Substitutions in a nanobody against a DUF4156 domain-containing protein

The target is a DUF4156 domain-containing protein from Gammaproteobacteria.

Target sequence: MQNFRLIFLSLLIWGTFGCNEKPTDIITCNGTVSEGSIWVSISNNNQVTIGSSQFSESLLRSKHRLVKQSCESVIVMIQADKSAKNKVVYDTIQTIKAMGYQVAQ

Starting nanobody, numbered sequentially along the chain: QVQLQESGGGLVQPGGSLRLSCAASGSISSFYQVGWYRQAPGKQREQVATIYRRGSIYYADSVKGRFTISRDNAKNTVYLQMNSLKPEDTAVYYCNAVWEVSDGYYRFSWGQGTQVTVSS

In silico complex, binder last:
């Protein structure tokens, strides 16, 4: 009977540790692929991020330069929560367009 | 608007095989890219395999040699053949397509996802 308690605790501990989990914020190229991507997320509370980092033009520019090193083209992908404010989504798209980047929503 | 519907997920033993299908409401030959992502519990969604407009194909290192992406333009369907499945492949698998709506402006769609569970 006491062995069941240990098994239950082991399963809970396993589920709470983060391993090599990394947010996928960019898709780079590797010789046979020429199209890269940068994912920009807009949350239900209107926070704009790239991976786990707050969005900024300087952050996007550095990510774009990194991806462009190996890719012929780069698309910035806007993944907005359905409850995100339309103004935040629009302003984010316009900022990215003004930087001269291709954008998808 | 392009709509995507995944099917073919399920429960399978390690070493088994599954074939996922993604049926599209538009012509897949005109897509900029189409492919598969997966999301395991507590993890971020990751790219698994993608066919790009120029015909090049991406595979994640963890699936190379085991998974094959293909498309059937006549049926507007993209497939993911998954062989030698491992417990680490357990995830919800999502289809994603990107298409151009005007010069330099793109849209994308996600499917609803299909669960793949690999367990003994």
């Amino acid at each position: 009977m006491q062995n069941f308690r240990l098994i239950f605790l082991s399963l809970l501990i396993w589920g709470t540790f983060g391993c090599n989990e990394k947010p996928t914020d960019i898709i780079t190229c590797n010789g046979t692929v020429s199209e890269g991507s940068i994912w920009v997320s807009i949350s239900n509370n209107n926070q704009v991020t790239i991976g786990s980092s707050q969005f900024s033009e300087s952050l996007l520019r550095s990510k774009h330069r990194l991806v462009k090193q190996s890719c012929e083209s780069v698309i910035v992908m806007i993944q907005a929560d359905k409850s995100a404010k339309n103004k935040v989504v629009y302003d984010t798209i316009q900022t990215i367009k003004a930087m001269g980047y291709q954008v998808a929503q | 608007q392009v709509q995507l519907q995944e099917s073919g997920g399920g429960l399978v033993q390690p070493g088994g095989s599954l074939r996922l299908s993604c049926a599209a409401s538009g012509s897949i030959s005109s897509f900029y890219q189409v492919g598969w992502y997966r999301q395991a519990p507590g993890k971020q969604r990751e790219q698994v395999a993608t066919i790009y407009r120029r015909g090049s194909i991406y595979y994640a290192d963890s699936v190379k040699g085991r998974f094959t992406i293909s498309r059937d333009n006549a049926k507007n369907t993209v497939y993911l053949q998954m062989n030698s499945l491992k417990p680490e492949d357990t995830a919800v698998y999502y289809c994603n397509a990107v298409w151009e709506v005007s010069d330099g402006y793109y849209r994308f769609s996600w499917g609803q996802g299909t669960q793949v569970t690999v367990s003994s």

All structures and effects on binding are computed, not measured, and may be mistaken.

The first variant, Tyr105Met + Phe108Tyr, scores far below the starting design. Both positions lie in CDR3. Tyr105 rests against the target's Lys97 and Val103 and hydrogen bonds to Gln105, while Phe108 nestles among target residues Trp39, Met77, Ile78, Gln79, Ala104 and Gln105. An extra hydroxyl may be hard to fit into such close surroundings, but the variant has no reliable modelled pose, and either substitution could be responsible.

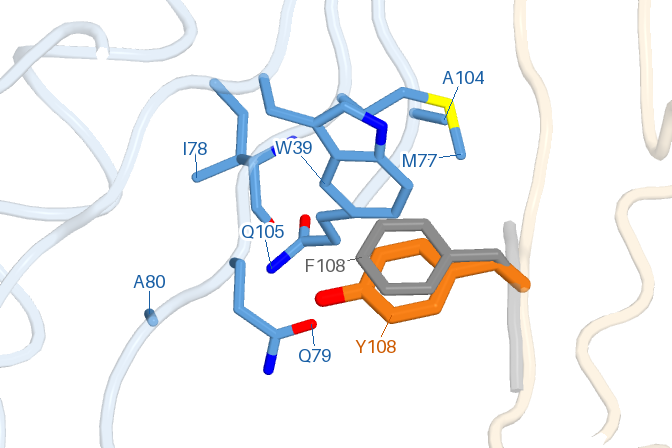
Phe108Tyr, laid onto the earlier pose near target Trp39, Met77 and Gln79, with the old side chain gray, the new one orange and the target's residues blue. Throughout, dashed lines are the polar contacts of just the one model drawn; the text counts only contacts that most of the models share.

Tyr105Ala + Tyr106Asn is expected to reduce affinity. The nanobody's Tyr106 lies against the target's Ile75, Gln102 and Ala104 and hydrogen bonds to Gln102, and its backbone pairs with target Val103 and Gln105 in the manner of a beta strand. Removing two neighboring rings probably takes away much of this loop's contact surface, though the variant cannot be placed with confidence.

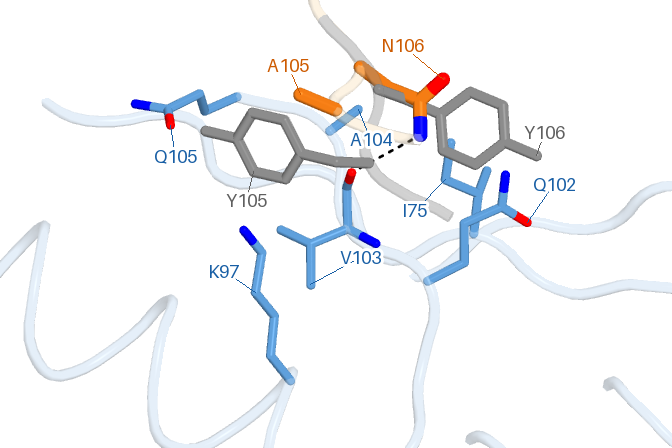
Tyr105Ala + Tyr106Asn, with target Ile75, Lys97, Gln102 and Val103.

Tyr105Thr alone scores level with the starting design. Threonine gives up the contacts with target Val103 and Gln105 and only grazes Lys97, while the nanobody's Tyr58 gains a contact with target Val33. A ring at position 105 thus seems dispensable, which casts suspicion on the partner substitutions in the previous two variants. The starting design remains the reference.

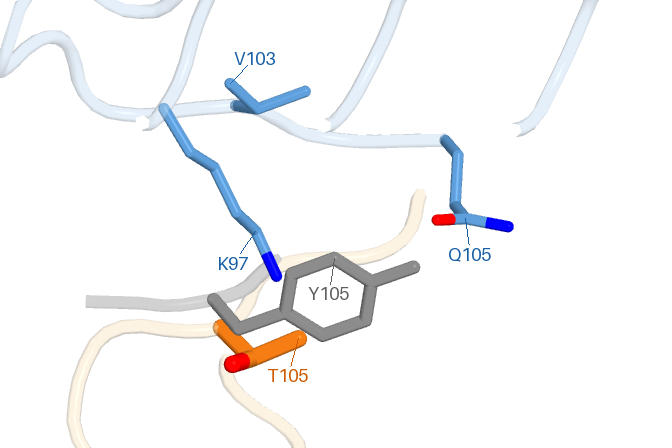
Tyr105Thr, with target Lys97, Val103 and Gln105.

For Gln33Thr + Tyr106Glu, the predicted effect is strongly negative. Gln33, in CDR1, has no lasting contact with the target, whereas Tyr106 covers the target's Ile75 and Ala104. Glutamate is a likely source of the loss, since a charge is costly to bury against nonpolar groups. No dependable pose emerges to support this, and the threonine may contribute.

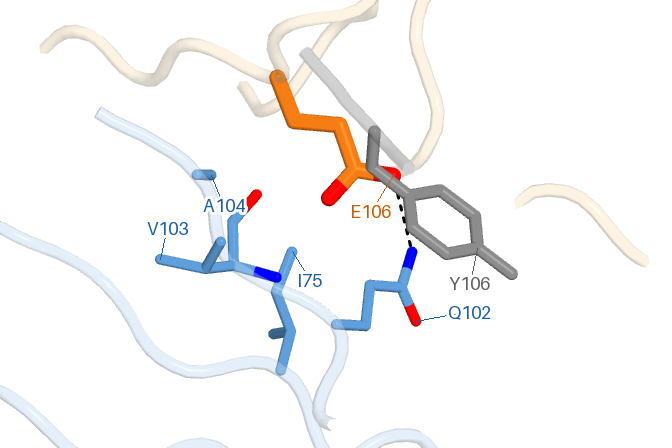
Tyr106Glu, with target Ile75, Gln102, Val103 and Ala104.

Glu100Arg comes out ahead in the prediction and becomes the best design so far. Neither side chain at this CDR3 position makes a steady contact with the target, and the framework's Tyr37 even loses its contact with target Ile27. Reversing the charge might alter the loop's shape or its long-range attraction to the target, but the contacts do not explain the gain.

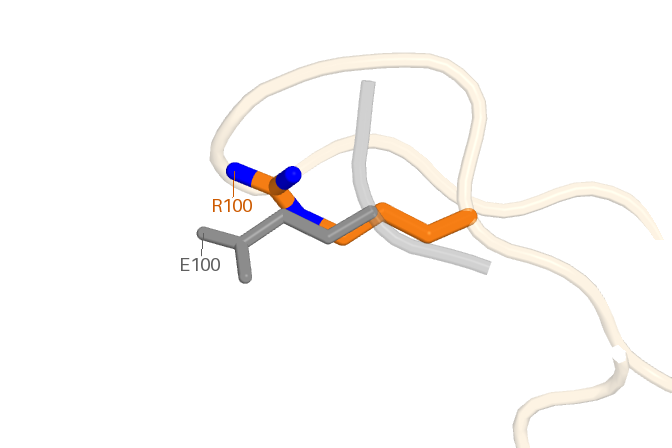
Glu100Arg, with no target residue near enough to be drawn.

On this new background, Tyr32Phe + Tyr106Arg is predicted to destabilize the complex severely. Tyr32, in CDR1, sits against the target's Glu35 and Ile75 and hydrogen bonds to Ser73, a bond phenylalanine cannot make. Arginine puts a long, charged chain where the ring of Tyr106 meets target Ile75 and Ala104. The pose is uncertain, but variants with either charge at position 106 have now fared badly, hinting at a preference for nonpolar surface.

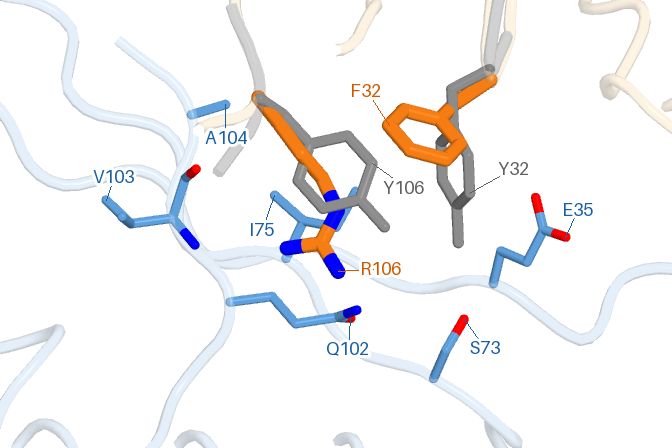
Tyr32Phe + Tyr106Arg, laid onto the earlier pose near target Glu35, Ser73, Ile75 and Gln102.

Tyr105Asp + Tyr106Phe is expected to enhance affinity, and both substitutions are carried forward. Where Tyr105 leaned on target Val103, aspartate forms a salt bridge with Lys97 on a target helix. Phe106 loses the hydrogen bond to target Gln102 but keeps the ring contacts and backbone pairing, and adds packing against Val103. The nanobody's Arg107 also comes to rest on target Gln105. A charge matched to a lysine, next to a preserved ring, plausibly suits this site, although the two contributions cannot be separated.

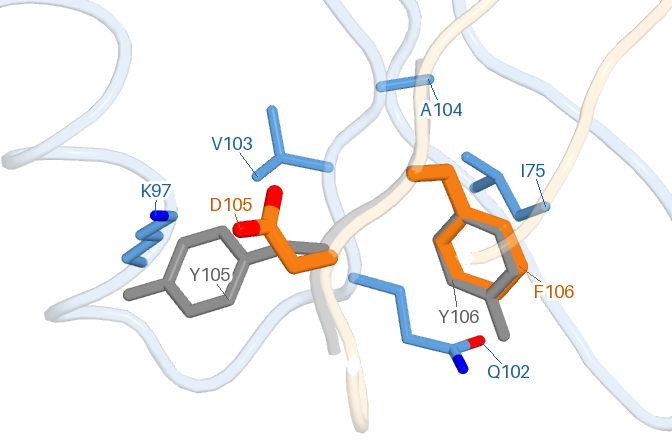
Tyr105Asp + Tyr106Phe, with target Ile75, Lys97, Gln102 and Val103.

Tyr32Phe + Phe106Tyr scores below the best design so far. In effect, a hydroxyl moves from one ring to another. Phe32 retains the contact with target Ile75 and adds one with Glu35, while Tyr106 makes the same contacts as Phe106, without recovering the hydrogen bond to target Gln102. Burying an unpaired hydroxyl can be costly, but the contacts offer no clear reason for the decline.

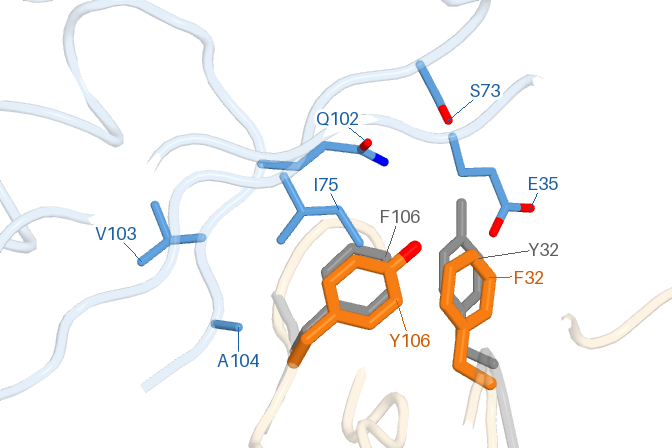
Tyr32Phe + Phe106Tyr, with target Glu35, Ser73, Ile75 and Gln102.

The predicted effect of Ile57Gly, in CDR2, is negative. Both residues only brush the target's Thr32 and Val33, so the explanation probably lies with their neighbors. The nanobody's Arg53 loses its salt bridge with target Glu35, and Ser56 loses its hydrogen bond to the backbone of target Thr32, although Tyr58 gains contact with target Val33. Glycine makes a backbone more flexible, so isoleucine may help hold CDR2 in shape.

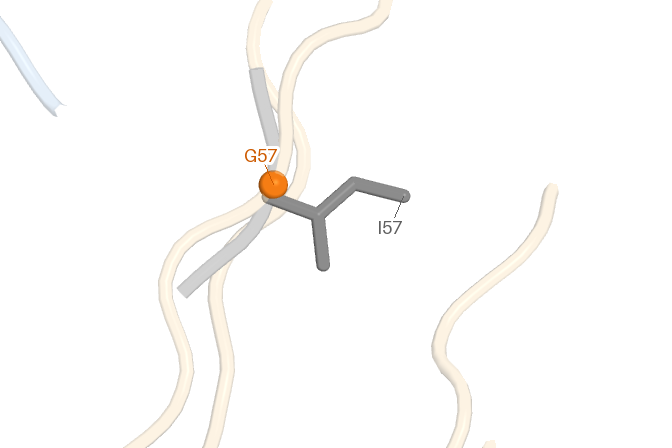
Ile57Gly, with no target residue close enough to appear.

Ile57Met + Phe106Asp comes out far behind in the prediction. Met57 stays at the fringe, just reaching target Val33. Asp106 hydrogen bonds to target Gln102 and still meets Ala104, but gives up the packing on Ile75 and Val103 and the backbone bond to Val103. Around it, the nanobody's Gly104 trades its own bond to target Val103 for one to Lys97, Asp105 loses its salt bridge, and Tyr32 leaves target Ile75. The pattern suggests that the ring at 106 supports a whole cluster of contacts, though the methionine may share the blame.

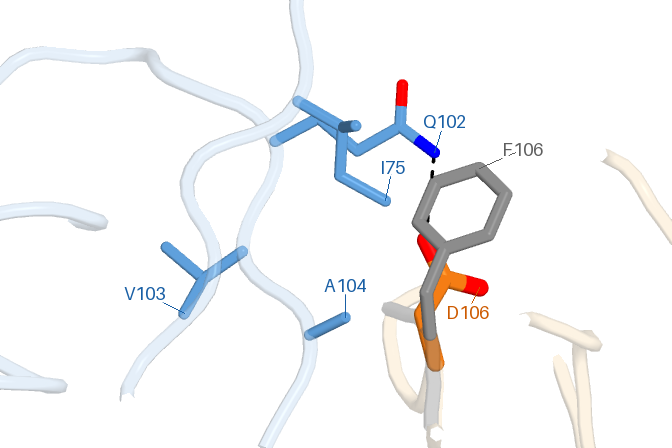
Phe106Asp, with target Ile75, Gln102, Val103 and Ala104.

Asn96Arg + Asp105Gly is expected to reduce affinity sharply. Asn96, at the base of CDR3, lightly touches target Trp39, and arginine would bring bulk and charge to that aromatic surface. Glycine removes the salt bridge with target Lys97 and may loosen the segment that pairs with the target's strand. Without a trustworthy pose, both explanations remain tentative.

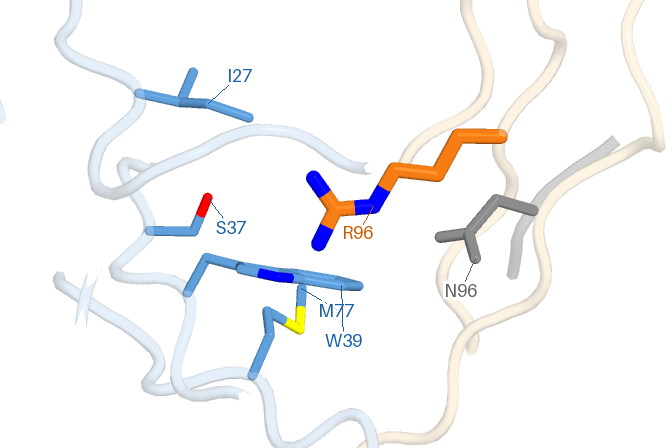
Asn96Arg, with target Ile27, Ser37, Trp39 and Met77.

Tyr32Val + Ile57Trp also scores far below the best design so far. The shorter Val32 meets target Glu35 but no longer reaches Ile75, and Trp57, for all its size, only skims target Val33. The nanobody's Arg53 again loses its salt bridge with target Glu35. New contacts from Ser56 to target Thr32 and from Val98 to target Met77 evidently fail to compensate. Lost cover over Ile75 and a disturbed CDR2 are both plausible causes.

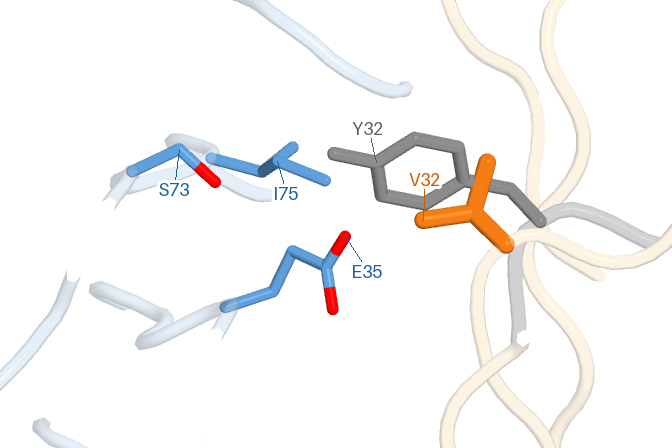
Tyr32Val, with target Glu35, Ser73 and Ile75.

The predicted effect of Arg53Lys + Phe106Tyr is about neutral, and neither substitution is kept. Lysine preserves the charge in CDR2 but not the salt bridge with target Glu35, and the nanobody's Ser56 loses its bond to target Thr32. In exchange, Tyr106 hydrogen bonds to target Gln102, and framework residues Gln39 and Arg45 gain contacts with the target loop at Asn20, Pro23 and Thr24. Either ring seems workable at 106, which hints that Tyr32Phe contributed to the earlier decline with Phe106Tyr.

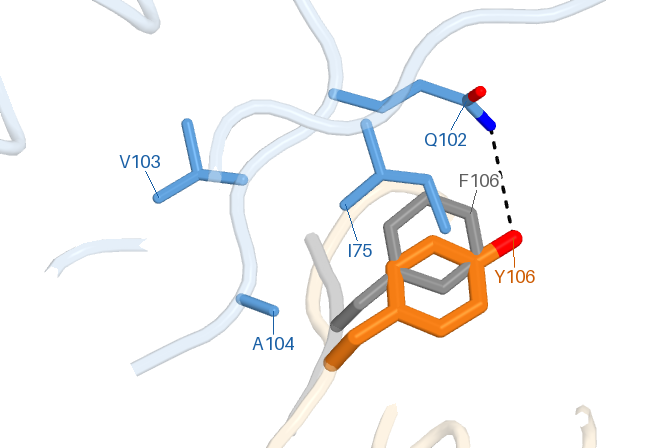
Phe106Tyr, with target Ile75, Gln102, Val103 and Ala104.

Arg53His + Ser56Ala is predicted to stabilize the complex and becomes the best design so far. His53 still lies against target Glu35, with a hydrogen bond in place of arginine's salt bridge. Ala56 cannot make serine's bond to the backbone of target Thr32 and keeps only a faint contact there. Histidine has fewer rotatable bonds than arginine and may engage the glutamate at less cost in flexibility. Still, the contacts alone would not suggest a gain, and the credit belongs to the pair.

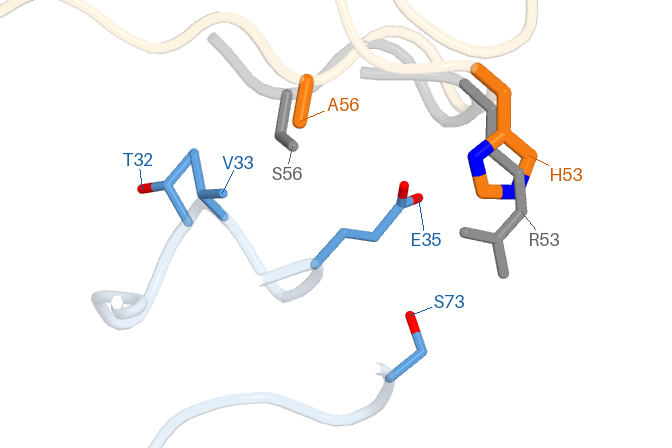
Arg53His + Ser56Ala, with target Thr32, Val33, Glu35 and Ser73.

Gln33Ala + Ile57Val comes out behind this design in the prediction. The direct changes are small: alanine drops Gln33's light contacts with target Glu35 and Ile75, and valine grazes target Val33 but no longer Thr32. More tellingly, the nanobody's His53 lets go of target Glu35, and Arg54 loses its salt bridge with target Glu72. One or both of the shortened side chains probably helped to position these CDR2 residues.

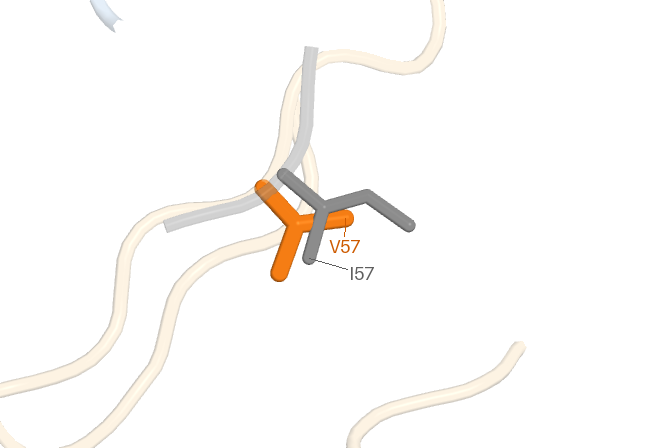
Ile57Val, with no target residue within drawing distance.

Arg54Thr + Phe106Met is expected to reduce affinity. Threonine, short and uncharged, gives up the CDR2 salt bridge with target Glu72. Met106 keeps the backbone pairing and the contacts with target Ile75 and Ala104, but not the packing on Gln102 and Val103. The nanobody also shifts on the target, and His53 parts from target Glu35. A flexible nonpolar chain may be an incomplete substitute for a flat ring, though the lost charge could matter too.

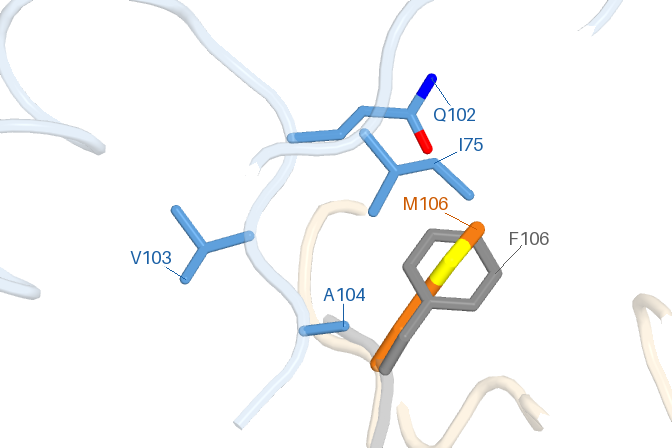
Phe106Met, with target Ile75, Gln102, Val103 and Ala104.

Arg54His + Asn96Phe leaves predicted affinity essentially unchanged and is not carried forward. His54 loses the salt bridge with target Glu72 and makes only glancing contact with Ser34 and Glu35. Phe96 packs against target Trp39 and Met77, where asparagine hardly reached, and the framework's Gln44 gains contact with target Pro23. Added nonpolar packing may offset the lost salt bridge, or both effects may simply be small.

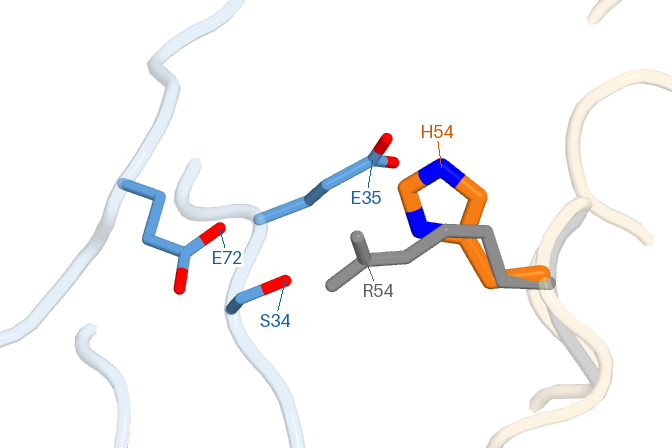
Arg54His, with target Ser34, Glu35 and Glu72.

For Tyr32Arg + Tyr52Gly, the predicted effect is strongly negative. Arg32 keeps tyrosine's contacts with target Glu35 and Ile75 and adds a salt bridge to Glu35. Gly52, however, removes a CDR2 ring that covered target Val33 and Glu35. The pose moves, and the nanobody's His53 loses its hydrogen bond to target Glu35, while Val98 gains contact with target Met77. The missing ring is a likely cause, and the new salt bridge is not enough to rescue the pair.

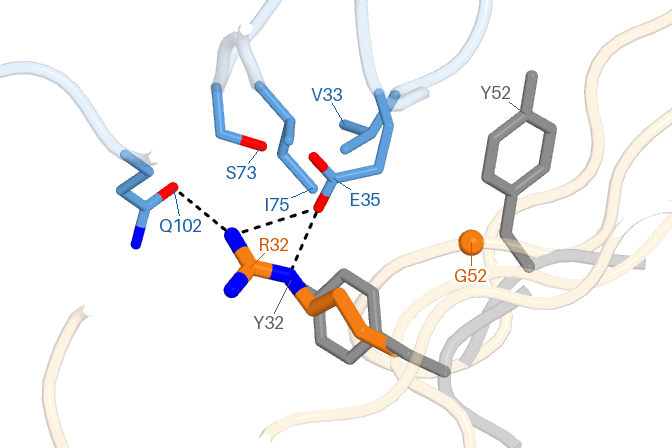
Tyr32Arg + Tyr52Gly, with target Val33, Glu35, Ser73 and Ile75.

The best design overall carries Arg53His + Ser56Ala + Glu100Arg + Tyr105Asp + Tyr106Phe. It scores far above the starting nanobody, and its interface is predicted with confidence.

Final sequence: QVQLQESGGGLVQPGGSLRLSCAASGSISSFYQVGWYRQAPGKQREQVATIYHRGAIYYADSVKGRFTISRDNAKNTVYLQMNSLKPEDTAVYYCNAVWRVSDGDFRFSWGQGTQVTVSS

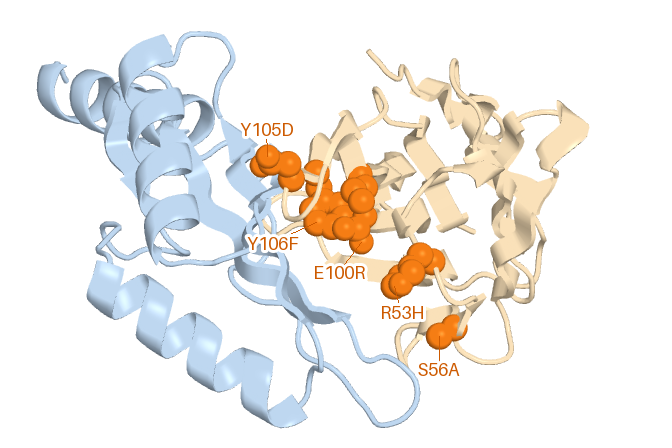
The whole final complex, with the target pale blue, the nanobody pale orange and the side chains that differ from the start as orange spheres.

Against this target, the predictions favor a CDR3 whose backbone pairs with the target's strand at Val103 and Gln105, with an aromatic ring at nanobody position 106 covering target Ile75 and Ala104. Phe108 and the framework's Trp110 occupy the adjoining surface around target Trp39 and Gln79, although neither is varied on its own. Position 105 needs no ring and suits an aspartate facing target Lys97. Arginine is favored over glutamate at 100, for reasons the contacts do not reveal.

In the other loops, the predictions favor keeping Tyr32 over target Ile75 and Tyr52 over target Val33 and Glu35, with His53 bonding to Glu35, alongside Ala56. Arg54 pairs with target Glu72 but appears replaceable in some combinations. Ile57 seems worth keeping despite its slight contact, since every variant that replaces it falls behind. The predictions argue against glycine at 57 and, on the evidence of paired substitutions, against nonaromatic residues at 106, especially charged ones, a hydroxyl on the ring at 108, and the loss of tyrosine at 32 or 52.